The target was a YceI family protein from Acetobacter. Its site combined a short helix and the residues just before it with two loops rich in nonpolar and charged side chains.

Target sequence: MKRYFFALSLIGLIVSPNAFGASPNADKFWVSDPVGTWMEISFSHSNLFMNTSTIPNCIATLHTHGEALETAQLDISCAPGSLWSHSTLFSRTLKGPGFFNVDPGSVIYFKSTNIRPKGKDEYKVTGDLKMNSVTRSVTLGMTASKIVPWEAVQFRSFTLNGNVDRKNYGMTFQEPKELENDPLFGNSWDIKFTVEVTDKPNASEFTQPSVQE

Starting design, a 72-residue minibinder: SDDDDGLTDEEREERKQAFLNPIKNTLQDMVDEGGSPDSRLNDNSLRMLKKIESKLGPFDPETQALIDELAQ

Co-folded model of the target and the binder:
Amino acid sequence: MKRYFFALSLIGLIVSPNAFGASPNADKFWVSDPVGTWMEISFSHSNLFMNTSTIPNCIATLHTHGEALETAQLDISCAPGSLWSHSTLFSRTLKGPGFFNVDPGSVIYFKSTNIRPKGKDEYKVTGDLKMNSVTRSVTLGMTASKIVPWEAVQFRSFTLNGNVDRKNYGMTFQEPKELENDPLFGNSWDIKFTVEVTDKPNASEFTQPSVQE
Amino acid sequence: SDDDDGLTDEEREERKQAFLNPIKNTLQDMVDEGGSPDSRLNDNSLRMLKKIESKLGPFDPETQALIDELAQ
């Protein structure tokens, strides 16, 4: 019965942390690759189709503590001013009043607070999503790729998917009565982050974490 | 209006203009920026404007002039 513990002060074993890059519990910092890191927003357009807009200027960081993602920290930052869609008027409207209302400091930010496994390579990620200067806690479904080595660099990708009501983020753009049944800008937004990270923090073409506005 | 939903004619018109005015302002910004690829109305934008017009009636003359300029 007694939980004798492990008062295991292996005091004499202060292991040098520089001996490895592959320790199972080592802290590891991953930075985004801008080519493989972006955001998508989709909503119903006139009850005809899901209209998708892309926000290409995103960066992400991932801080891991060993191989398990449950203790990892994922942060994603996107510039809503980079938003585009298949309609030039539509994308400009989304960047305007009643939606993102973009100015030079505008940012979309996701900061994970809890990551838990759901299945093989699948997770639920709870975190704080900031859009339009409003922060709400959300839970996203995440799929993680295998780690893929390329030369001396390791790569990994994630897809995060969720749904929000835009009005909870102060995006109160209202449509007139005549469009009530066929709104151009649905309130229910599907949100997708695609994230590609690498473990080599100073490789210039793979470790530029800045978001250009 | 043949559908009285508790809105006065003034309230209904105010809501319609609150929708149309941001669109008109966006069209004006596109004209002012001129020459940029994303400052022109593409076909999908024109379809969106036609849908608005079919539901709300003709745009005012100033807005229509902006649309006509940008649709080249």

All structures and effects on binding described here came from prediction, not from laboratory measurement. Each trial made one or more swaps in the best binder so far, called the reference, and was compared with it.

Trial 1 changed K to M at position 16 and F to R at position 19, in the binder's first helix. K16 had grazed target P176, while F19 had rested against target F173, E175, P176 and L179. Predicted binding was much weaker, and the swaps were dropped. The complex could not be modelled with confidence. Putting a charge on a largely nonpolar patch was a plausible cause, although neither swap was tested alone.

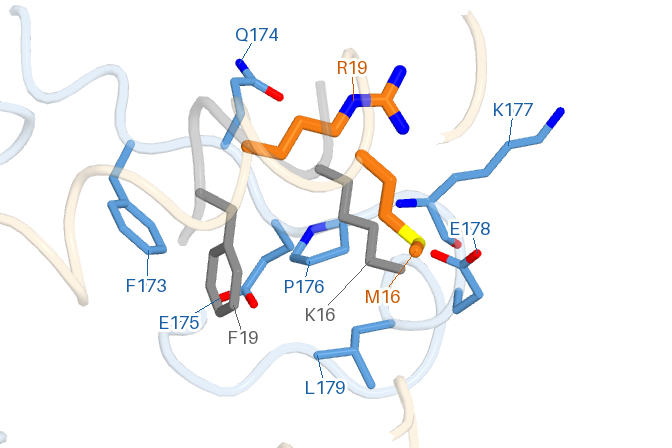
F to R at position 19 and K to M at position 16 near target F173 to L179, with old side chains gray, new ones orange and target residues blue. Here and below, any dashes link polar atoms that lie close in one sampled model; a bond that most other predictions lack is treated as absent in the text.

Trial 2 changed N to D at position 21 and T to V at position 26, also in the first helix. N21 had lacked a stable contact, and T26 had touched target L89 and R92. Computed binding went up sharply, and this design became the reference. D21 remained free of the target and V26 kept the same partners, while binder F19, L27 and R47 gained contacts with target L184, L89 and F49, respectively. Replacing a hydroxyl with a methyl probably suited the leucine, but the credit belonged to the pair.

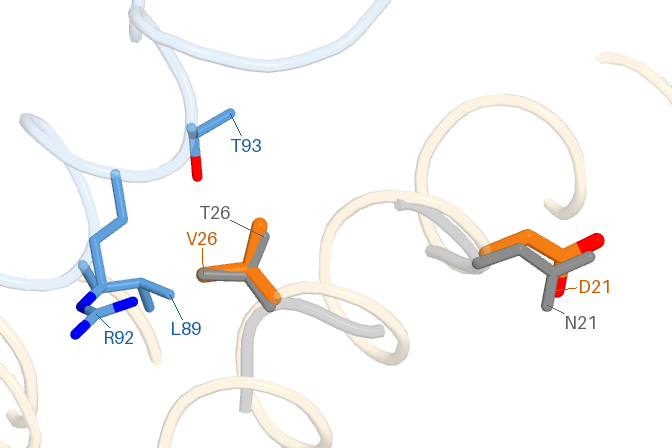
T to V at position 26 and N to D at position 21, with target L89, R92 and T93.

Trial 3 changed N to D at position 42, in the loop before the binder's second helix. N42 had hydrogen-bonded to the backbone of target H86 and T88. Predicted binding was stronger, making this the new reference. D42 kept the T88 bond and lay against target S87 but lost the H86 bond, and binder K51 reached target L48. A carboxylate may have accepted the backbone hydrogen bond better or steadied the start of the helix.

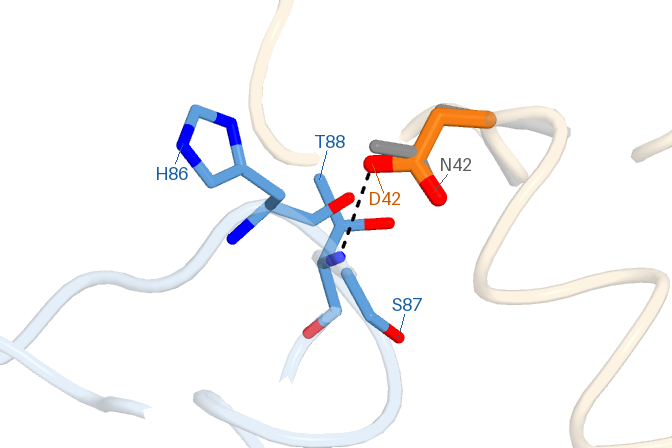
N to D at position 42, beside target H86, S87 and T88.

Trial 4 changed D to T at position 5, where the binder's N-terminal loop had touched target K177. Computed binding was essentially unchanged, so the reference stayed. T5 only brushed K177, suggesting that this contact mattered little.

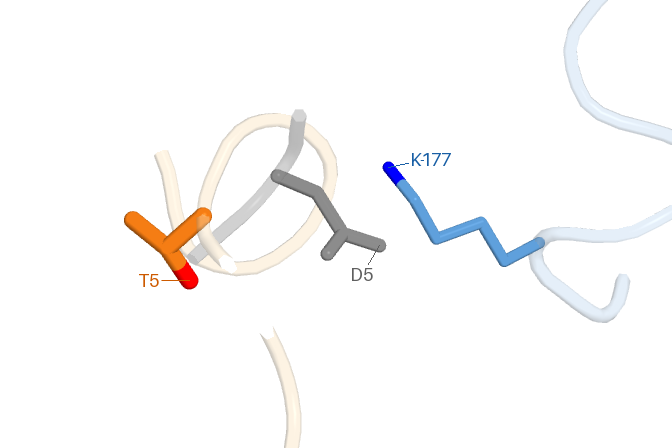
D to T at position 5, near target K177.

Trial 5 changed M to F at position 48, in the second helix. M48 had nestled among target M50, L89, F90, L184 and F185. The swap was expected to reduce affinity and was not kept. F48 retained F90 and L184 and reached S87, but lost the other partners. A rigid ring probably fitted this hollow less well than flexible methionine.

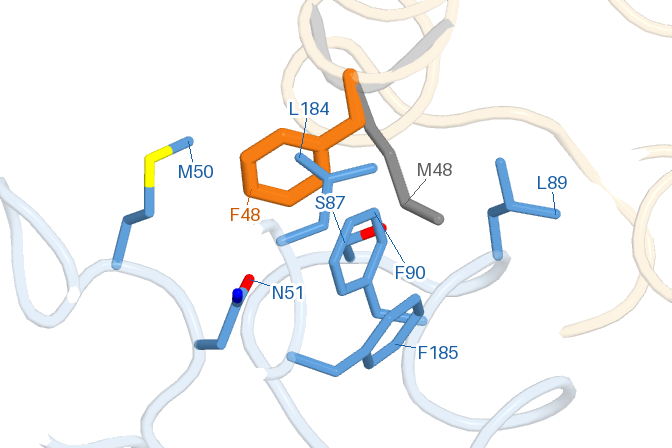
M to F at position 48, among target M50, S87, L89, F90, L184 and F185.

Trial 6 changed D to S at position 5 and L to N at position 56. D5 had touched target K177, and L56, in the second helix, had covered target P176 and E178. Computed binding went down steeply, and both swaps were discarded. S5 made no lasting contact, and N56 hardly reached its partners. Since position 5 had tolerated threonine, losing the nonpolar leucine was the likelier cause.

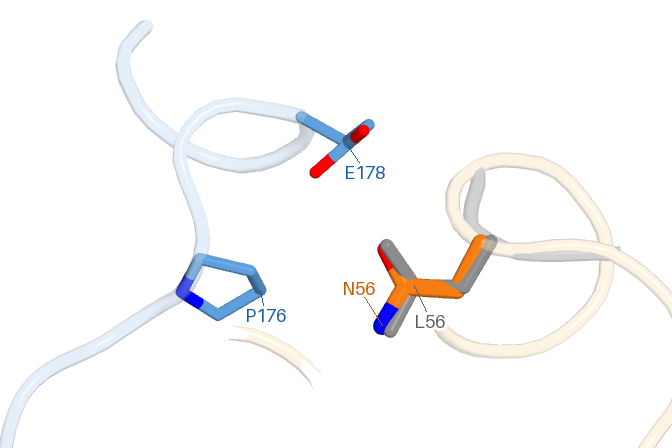
L to N at position 56, near target P176 and E178.

Trial 7 changed D to T at position 3, an N-terminal loop residue with no stable target contact. Predicted binding was about the same, and the reference stood. T3 also stayed off the target, and a new hydrogen bond from binder K51 to the target P183 backbone brought no evident benefit.

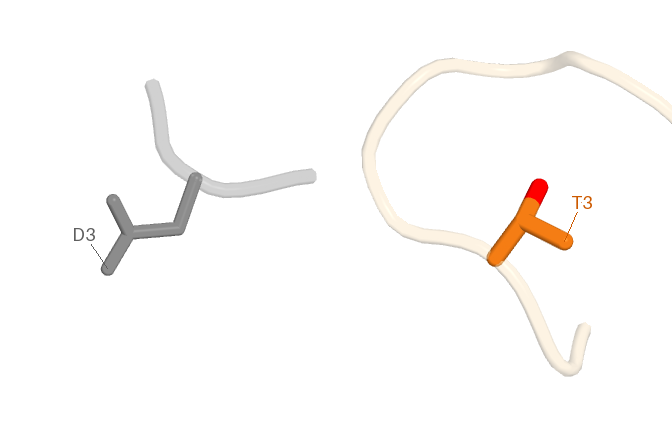
D to T at position 3, with the old binder overlaid on the new pose and no target residue near enough to draw.

Trial 8 changed D to N at position 42 and R to K at position 47. D42 had engaged target S87 and T88, and R47, in the second helix, had leaned on target F49. Predicted binding was weaker, so neither swap was retained. N42 regained the H86 backbone bond but left S87, while K47 still touched F49. Reversing trial 3 could have accounted for the decline.

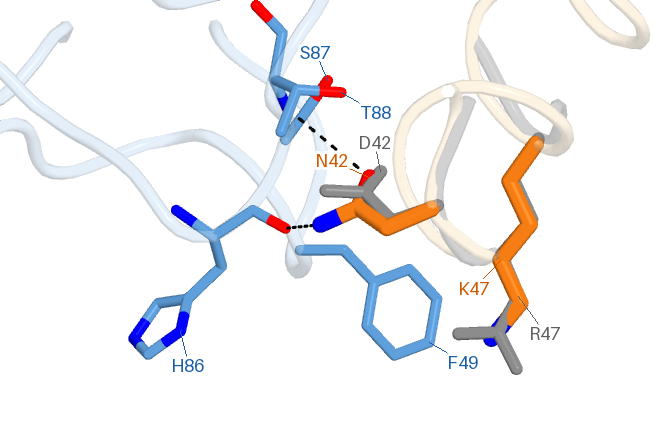
D to N at position 42 and R to K at position 47, with target F49, H86, S87 and T88.

Trial 9 changed R to Q at position 47, again at the contact with target F49. Computed binding held level, and the swap was not adopted. Q47 preserved the contact, which apparently needed no positive charge.

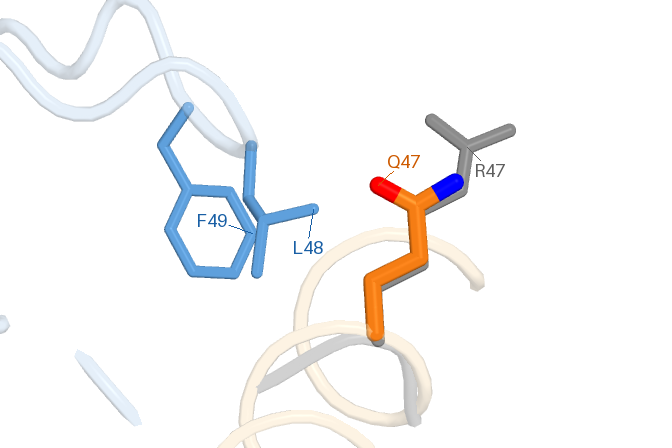
R to Q at position 47, beside target L48 and F49.

Trial 10 changed M to D at position 30, where the first helix had pressed against target R92. Computed binding went down, and M30 was kept. D30 formed a salt bridge with R92, but binder D38 lost its own, and a hydrogen bond to target T88 shifted from binder S45 to D42. The added acid may simply have competed for an arginine already paired with binder E33 and D38.

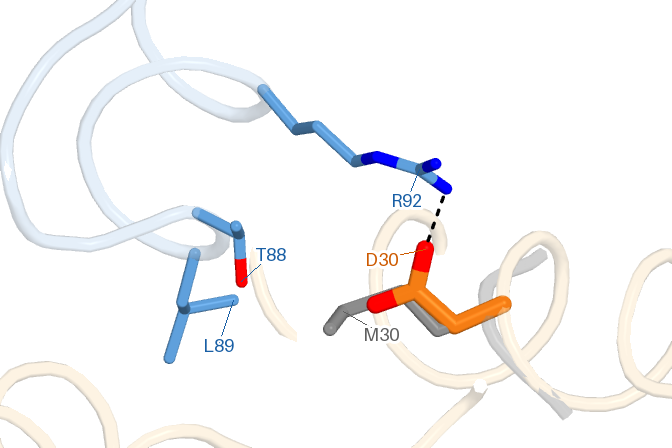
M to D at position 30, with target T88, L89 and R92.

Trial 11 changed K to N at position 16 and I to L at position 52. K16 had formed a salt bridge with target E178, and I52, in the second helix, had touched target L184. The pair was expected to reduce affinity and was set aside. N16 lost the bridge. L52 still met L184, but binder F19 no longer did, and binder R40 and N44 also lost contacts. Either the missing charge or the altered packing could have been responsible.

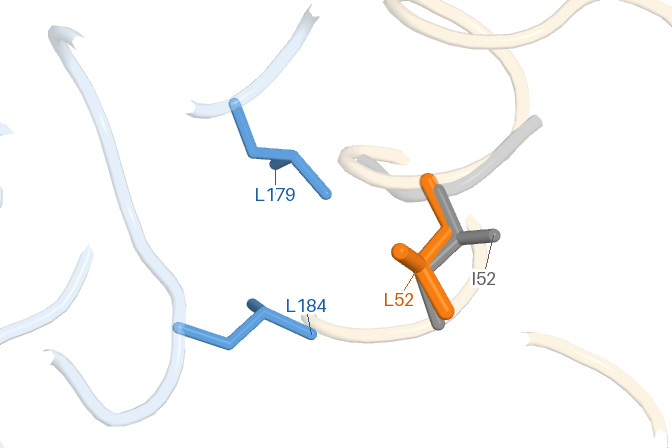
I to L at position 52, near target L179 and L184.

Trial 12 changed S to V at position 45 and K to L at position 51, both in the second helix. S45 had hydrogen-bonded to target S87, T88 and L89. K51 had touched target L48 and L184 and formed a salt bridge with target D182. Predicted binding was far weaker, and the reference was retained. V45 touched only L89 and L51 only L184, while binder R40 and D42 lost their bonds to the T88 backbone. Nonpolar side chains could not replace the polar bonds, which likely explained the drop.

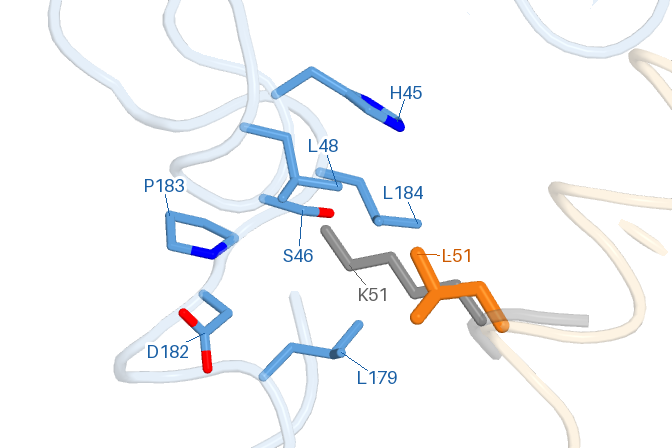
K to L at position 51, with target L48, D182, P183 and L184.

Trial 13 changed R to Y at position 15, in the first helix, and S to N at position 45. R15 had touched target Q174 and bonded to the target E175 backbone, while S45 had bonded to target S87 through L89. Computed binding went down markedly, and the swaps were rejected. Y15 made no consistent contact. N45 kept the hydrogen bonds, but binder R40 and D42 again came away from T88. A larger residue at position 45 may have crowded that loop, though the loss of R15 could also have contributed.

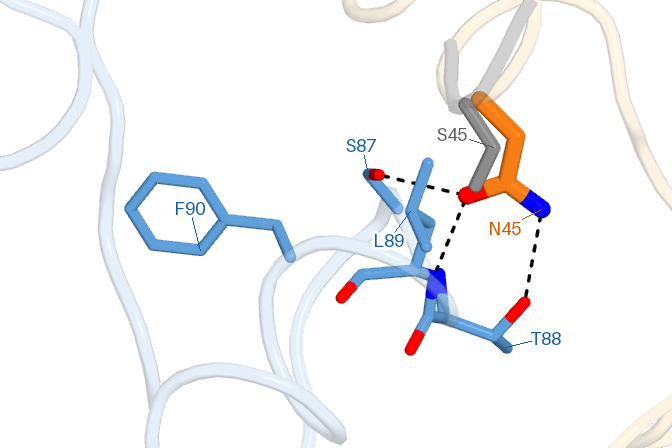
S to N at position 45, against target S87, T88, L89 and F90.

Trial 14 changed S to L at position 1 and E to D at position 33. The terminal S1 had been free of the target, and E33, in the first helix, had formed a salt bridge with target R92. Predicted binding was comparable, leaving the reference in place. L1 stayed unengaged and D33 kept the bridge, so either acid seemed adequate.

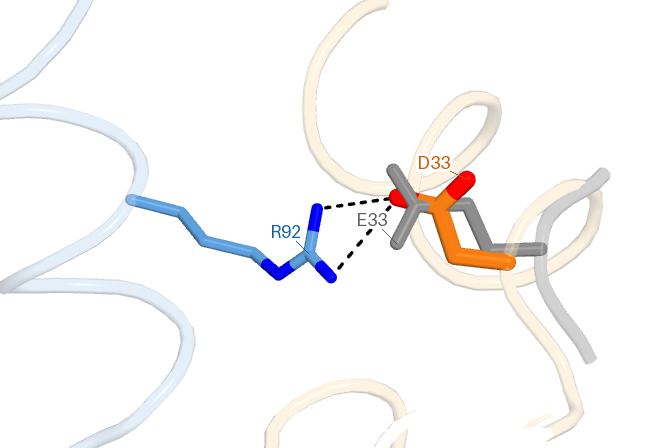
E to D at position 33, beside target R92.

Trial 15 changed D to Y at position 4 and K to I at position 16. D4, in the N-terminal loop, had lacked a stable partner, and K16 had paired with target E178. Computed binding showed no clear change, and the swaps were not carried forward. Y4 bonded to the target E175 backbone and touched target P176, K177 and E180. I16 lost the salt bridge, and binder D5, R40 and S45 each gave up a contact. Gains and losses may have cancelled.

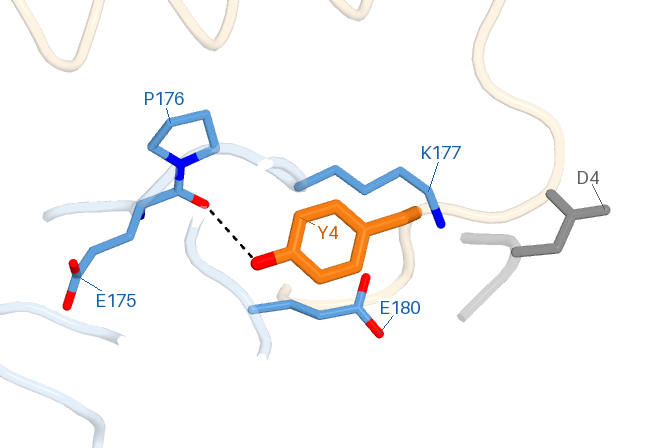
D to Y at position 4 near target E175, P176, K177 and E180, with the old binder overlaid on the new pose.

Trial 16 changed P to E at position 37 and N to G at position 44. P37, in the loop between the helices, had skimmed target T88. N44, in the second helix, had touched target F49, H86 and S87 and bonded to the H86 backbone. Predicted binding was similar, and the reference remained. E37 was unengaged, G44 scarcely met the target, and binder R40 and S45 each lost a bond to T88. The contacts did not explain why this cost so little.

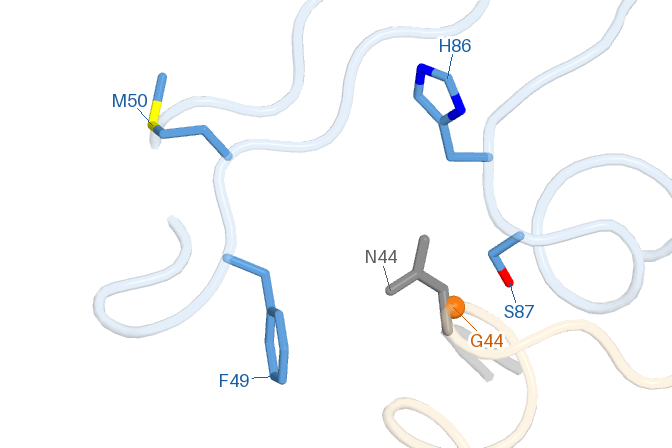
N to G at position 44, with target F49, M50, H86 and S87.

Trial 17 changed K to R at position 55, where the second helix had touched target L179. The swap was expected to leave affinity about the same and was not kept. R55 maintained that contact and added a salt bridge with target D182, perhaps of little value because binder K51 already paired with that acid in the reference.

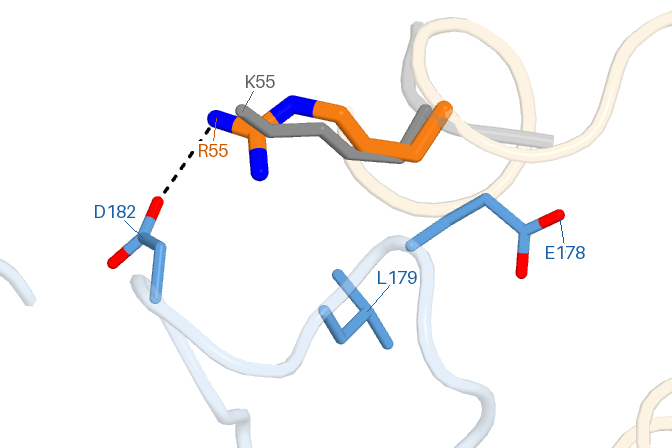
K to R at position 55, near target E178, L179 and D182.

The best design overall came from trial 3 and carried N to D at position 21, T to V at position 26 and N to D at position 42. Its interface was modelled confidently, and its predicted binding was much stronger than that of the starting design.

Final design: SDDDDGLTDEEREERKQAFLDPIKNVLQDMVDEGGSPDSRLDDNSLRMLKKIESKLGPFDPETQALIDELAQ

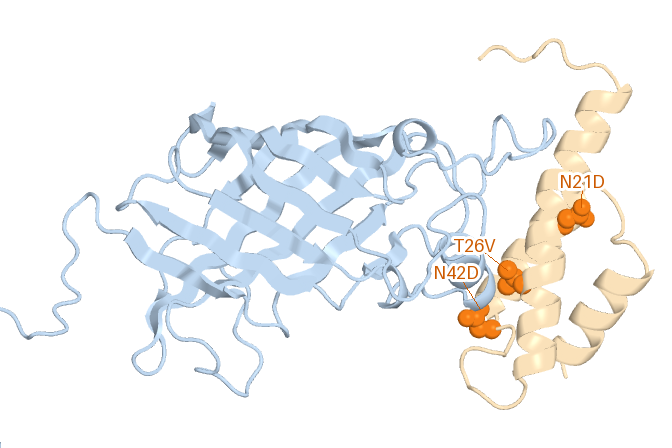
The final complex, with the target pale blue, the binder pale orange and side chains differing from the start as orange spheres.

For this target, the predictions favored a nonpolar core: binder F19 against target F173, P176, L179 and L184, V26 against L89, a flexible M48 in the hollow around F90, and L56 over P176. Beside that core, they favored an acid at binder position 42 and a small hydrogen-bonding S45 facing target S87 to L89. They also supported keeping binder R15 at the target E175 backbone, K51 at target D182, and M30 with an acid at position 33 around target R92. Of these, only positions 30, 42 and 48 were probed by single swaps, so the rest were less certain.

The predictions argued against polar or charged residues in the core, an aromatic ring at position 48, a larger side chain at position 45 and another acid at position 30. The N-terminal loop and positions 37, 44, 47 and 55 tolerated some change without any computed gain.